Designing a minibinder against an ArnR1-like winged helix-turn-helix protein

The starting design is a 79-residue minibinder that lays two helices against a mostly helical surface of its target, an ArnR1-like winged helix-turn-helix domain-containing protein. Every structure and outcome described here is predicted by computation rather than measured.

Target sequence: MLQLKEKLHLILKCISTDSMAKLKDMDRTLPLIEHLLFHGFIKELQDEYQEKKYEITDKGIKMLKNIEK

Starting design: SSKEEIEFRLLDLILGYMDIDDKSGKNVSDEAMEAIMEALDAEGDLVKALEILKKEIDNDPEAPEEMKEEAEELIKEAQ

The two are predicted to dock like this:
Amino acid sequence: MLQLKEKLHLILKCISTDSMAKLKDMDRTLPLIEHLLFHGFIKELQDEYQEKKYEITDKGIKMLKNIEK
Amino acid sequence: SSKEEIEFRLLDLILGYMDIDDKSGKNVSDEAMEAIMEALDAEGDLVKALEILKKEIDNDPEAPEEMKEEAEELIKEAQ
């Protein structure tokens, strides 16, 4: 099982690069995404097709950079 | 509480703490971020991770008392 830091890293990286396919292999990603949304680390995009897409925020980028240090 | 539930509550404390600094118009300080990363690195030992985070929260005058109380409650539940 991935540690919390590794899960956060994967989610933030995949959202920042718009590469969500890797997240299908990680269990229980939805609760983590919900926490990141609630606290403003990512935000949900409004697109014309009503598909759920996420964008990383400046706060999320700061966390991602610190995880990668 | 299960270990998994405590892990999610630890995440909520970490993210909420970072959100407090952001709303004050100041990014999380380097010192606070270092403590957060240390707590995440200790996540395999939940009591240790929570104690690291609580120490940072207790020393932050911007942190609400409710957050300090939640951290203490989680430590008790993790023991």

On the binder's first helix, F8, L11 and L15 cover a largely nonpolar stretch running from target L4 and L32 to F41 and M63. Binder E4 forms a salt bridge with target R28, while binder D19 and D22 pair with target K59. On the second helix, M33 and M37 lie around target N66, and L40 rests against target L4, K5 and L8. Each step mutates the working design, the best one so far, and is compared with it. Mutations always refer to the binder.

1. L15I makes the modelled interaction weaker, leaving no reliable pose. The leucine sits among target H35, L36, H39, F41 and M63. Isoleucine is equally large but branches nearer the backbone, so this pocket probably depends on shape as well as hydrophobicity.

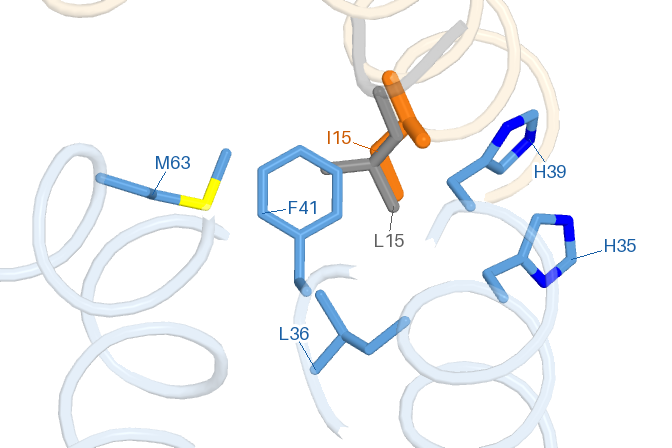
L15I beside target H35, L36, H39, F41 and M63, with the old side chain gray, the new one orange and target residues blue. The close-ups each come from a single predicted structure, whose polar contacts are dashed; only those that persist from model to model count as bonds in the text.

2. D12W leaves the predicted binding essentially unchanged. Aspartate touches target H35 and hydrogen-bonds to H39. Tryptophan keeps H35 and reaches target F38, while binder D19 picks up a hydrogen bond to H39. The exchange appears even, and D12 stays.

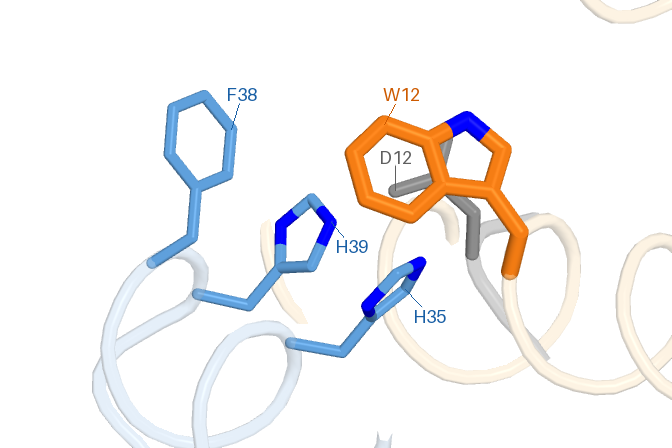
D12W with target H35, F38 and H39.

3. F8W with L40H gives a predicted loss, and the binder cannot be placed with confidence. A larger ring replaces the one against target P31 and L32, and a polar ring replaces the leucine by target L4, K5 and L8. Either could be responsible.

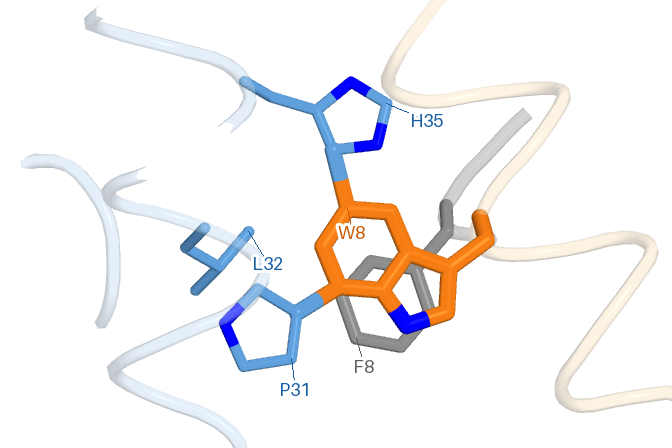
F8W with target P31, L32 and H35.

4. For L40D the predicted effect is negative, with no dependable pose. The likely cost is putting a short, charged side chain against target L4 and L8, which nearby target K5 does not seem to offset.

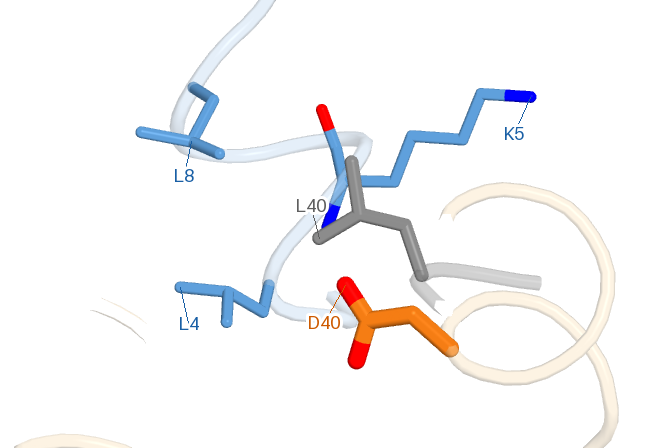
L40D, laid onto the earlier design's pose, with target L4, K5 and L8.

5. Combining L15Y, N27K and L40M weakens the modelled interaction and leaves the pose uncertain. Tyrosine may crowd the pocket around target L36 and F41. However, the loop residue that grazed target K62 also becomes positive, and the leucine by target L8 is replaced, so the cause is unresolved.

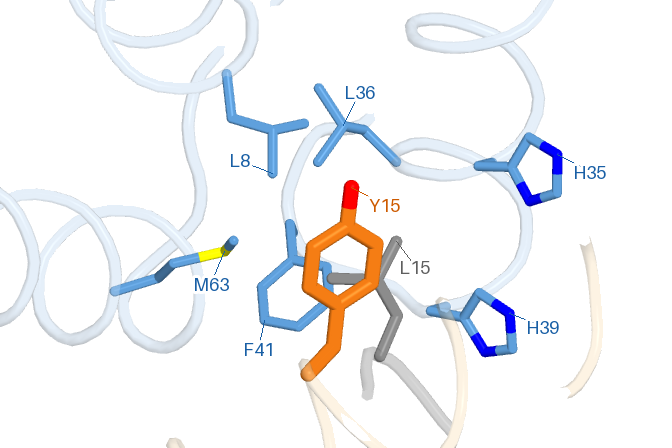
L15Y with target L8, H35, L36, H39, F41 and M63.

6. L11I, D22L and D41E together bring a predicted loss, without a trustworthy pose. They reshape the side chain against target L4, L8 and H35, remove an acid paired with target K59, and lengthen the acid paired with target K5. Their effects cannot be separated.

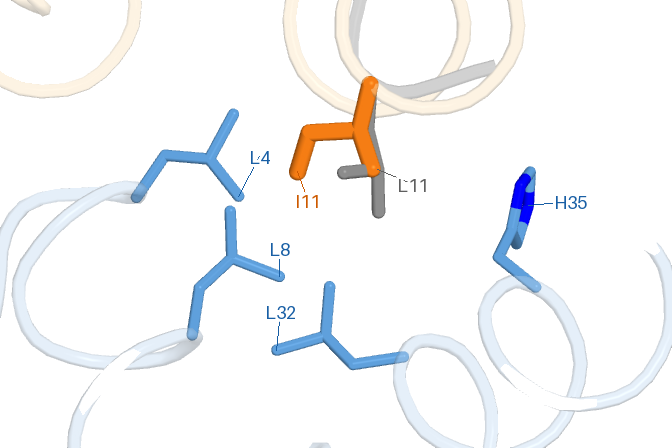
L11I, laid onto the earlier design's pose, with target L4, L8, L32 and H35.

7. With F8A, D22E and L40K, the modelled interaction gets weaker and no convincing pose emerges. Alanine removes the ring against target P31 and L32, glutamate lengthens the partner of target K59, and lysine brings positive charge near target K5. Lost packing and repulsion are both plausible causes.

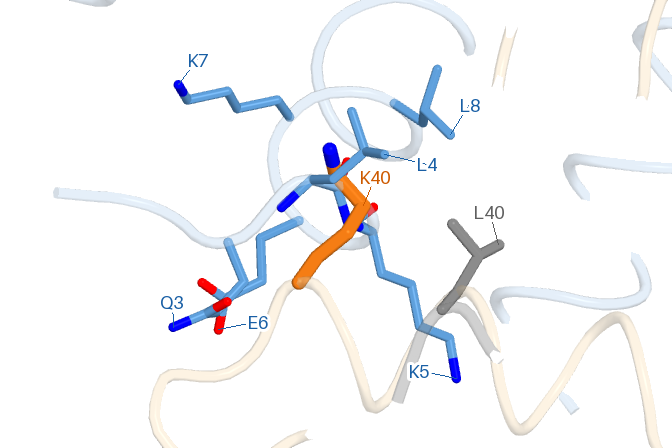
L40K, laid onto the earlier design's pose, with target Q3, L4, K5, E6, K7 and L8.

8. The predicted effect of L11F with L40W is negative, and the placement is unreliable. Both original leucines touch target L4 and L8, so aromatic replacements may overfill that shared space. The working design is still the starting one.

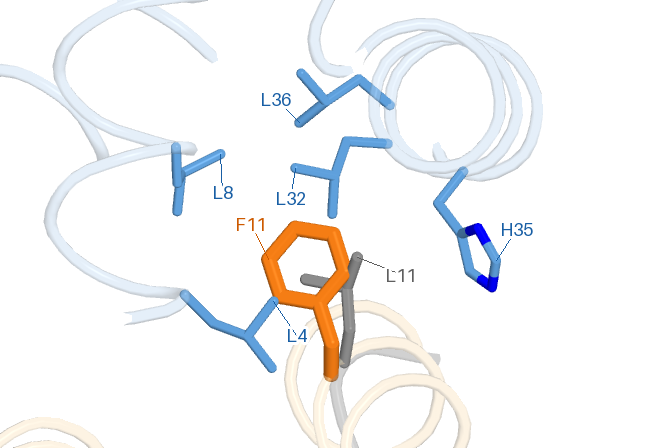
L11F with target L4, L8, L32, H35 and L36.

9. F8Y gives a predicted gain and enters the working design. Tyrosine lies against target P31 and L32 just as phenylalanine did. Its hydroxyl adds the capacity for hydrogen bonding, but the unchanged contacts do not explain the improvement.

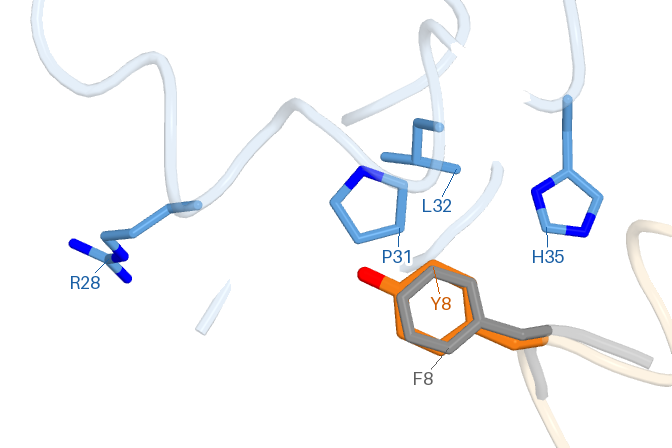
F8Y with target R28, P31, L32 and H35.

10. L40W on its own makes the modelled interaction weaker. Tryptophan keeps target L4 and K5 but loses L8. Binder E7 and Y8 now reach target L4, and binder D12 hydrogen-bonds to target H35. Meanwhile binder L11 loses target H35, binder L15 loses target M63, and the backbone of binder V28 releases target K62. The bulky ring seems to shift the whole binder, so L40 stays.

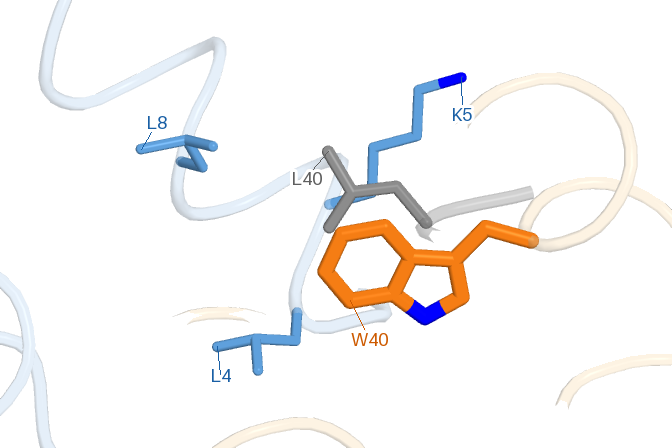
L40W with target L4, K5 and L8.

11. L11V strengthens the modelled interaction and is carried forward. In the working design, this leucine touches target L4, L8, L32 and H35; valine keeps all but L8. Hydrogen bonds involving backbone atoms appear between binder Y8 and target H35 and between binder D12 and target H39, although the bond from binder V28 to target K62 is lost. A smaller side chain may let the first helix settle more closely.

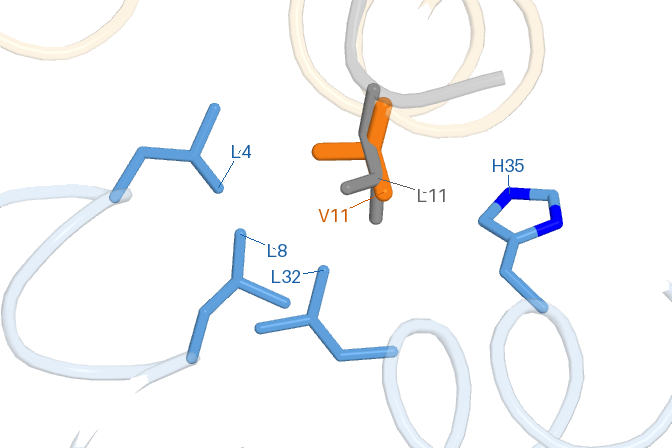
L11V with target L4, L8, L32 and H35.

12. D12G with M18F has a neutral predicted effect, and the pair is set aside. Glycine gives up the hydrogen bonds to target H39 and only brushes it and H35. Phenylalanine retains methionine's contacts with target F41 and M63 and extends to K59 and K62. Binder D22 gains a salt bridge to target K62, while binder L15 and M33 lose target M63 and K62, respectively. Gains and losses may cancel.

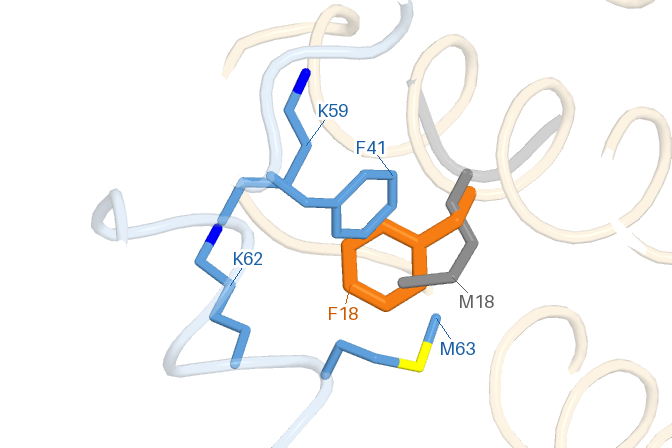
M18F with target F41, K59, K62 and M63.

13. D12G, M18F and E43L together produce a large predicted gain, and all three join the working design. Binder E43 hardly reached target Q3, whereas leucine packs against target L4 and K5. Binder F18 makes the same contacts as in step 12, and G12 now keeps a backbone hydrogen bond to target H39. Binder Y8 also bonds to target K7, and binder L15 reaches target L8. Only E43L distinguishes this variant from the previous one, so it accounts for the gain in this background, probably by extending the nonpolar cover over target L4.

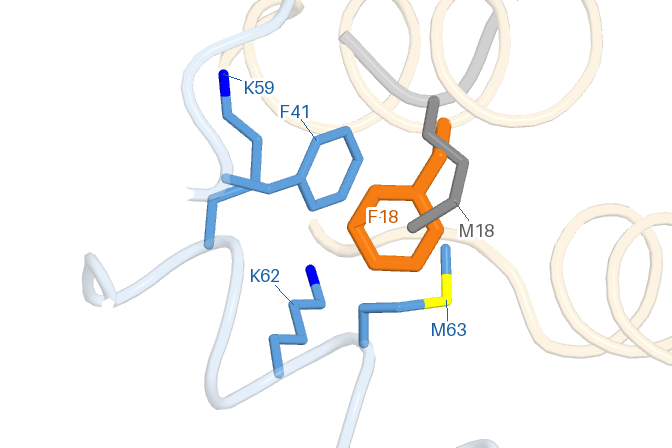
M18F with target F41, K59, K62 and M63.

14. With G12Q, the modelled interaction gets much weaker. Glutamine keeps the backbone bond to target H39 and adds contact with H35, but binder Y8 loses its bond to target K7, and binder L15 and D41 lose their packing against target L8 and K5. Tryptophan was tolerated here in step 2, so size alone is a poor explanation. The current design may sit in a way that particularly suits glycine, which stays.

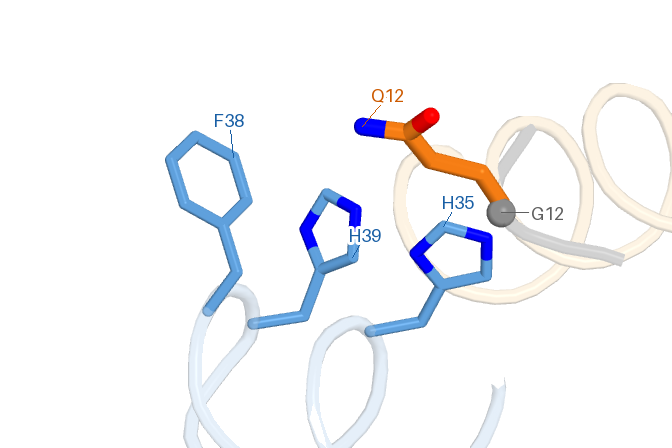
G12Q with target H35, F38 and H39.

15. E5D, Y8T and G12T cause a large predicted loss, with no credible pose. Aspartate shortens an acid that by now pairs with target R28. Threonine at position 8 removes a ring that contacts target L4, R28, P31 and L32, along with the hydroxyl available to bond to target K7. At position 12, it adds a branched side chain near target H39. Any of these could contribute.

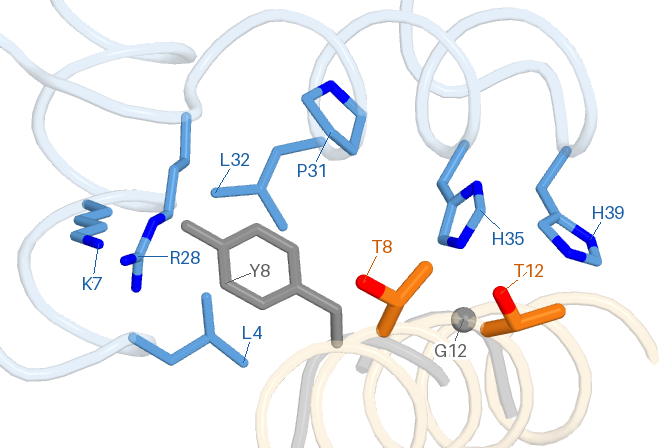
Y8T and G12T with target L4, K7, R28, P31, L32, H35 and H39.

16. For G16K with D22W the predicted effect is positive, and both are kept. Lysine rests against target H39, which glycine scarcely reached. Tryptophan gives up aspartate's salt bridge to target K62 and lies across D58, K59 and K62, where an aromatic ring can suit the long lysine side chains. Binder M33 regains target K62, while binder G12 loses its bond to target H39 and binder L15 loses target L8. Neither mutation can be credited alone.

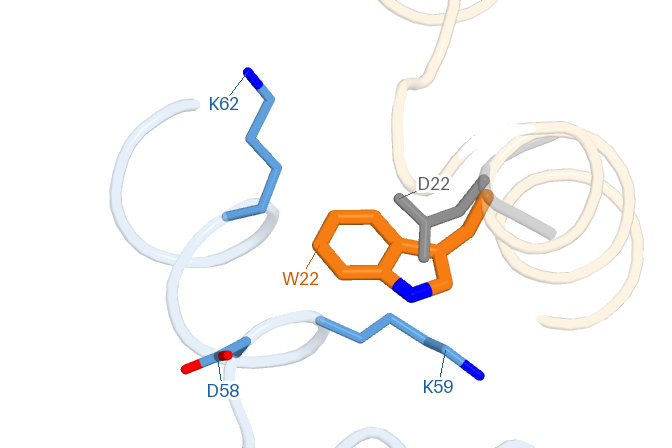
D22W with target D58, K59 and K62.

The design from step 16 is the best overall. It carries F8Y, L11V, D12G, G16K, M18F, D22W and E43L, has a confidently modelled interface, and is predicted to bind far better than the starting design.

Final design: SSKEEIEYRLVGLILKYFDIDWKSGKNVSDEAMEAIMEALDALGDLVKALEILKKEIDNDPEAPEEMKEEAEELIKEAQ

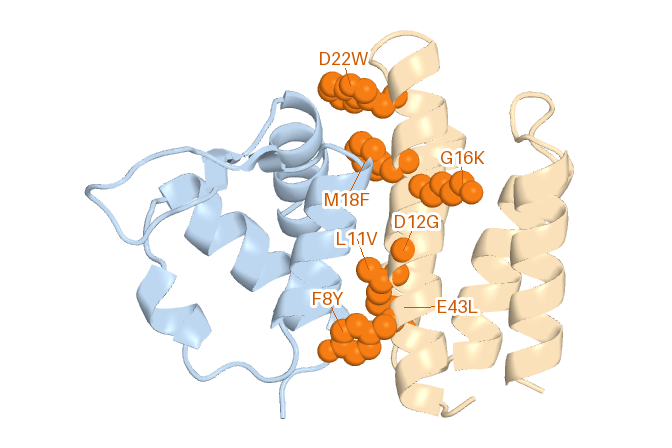
The final complex, with the target pale blue, the binder pale orange and side chains that differ from the start shown as orange spheres.

Against this target, the predictions favor nonpolar side chains of carefully matched size. On the binder's first helix, that means tyrosine at 8 over target P31 and L32, valine at 11 against target L4 and L32, and leucine at 15 in the pocket around target L36 and F41. On the second, it means leucines at 40 and 43 by target L4 and K5, with the latter linked to a large predicted gain.

Glycine at 12, lysine at 16 and aromatics at 18 and 22 near target K59 and K62 also belong to the favored design, though each entered with other mutations. Binder M33 and M37 stay around target N66, and acids at 4, 5, 19 and 41 pair with target R28, K59 and K5, but their individual worth is untested. The predictions argue against isoleucine at 15, aspartate or tryptophan at 40, and glutamine in place of the glycine at 12.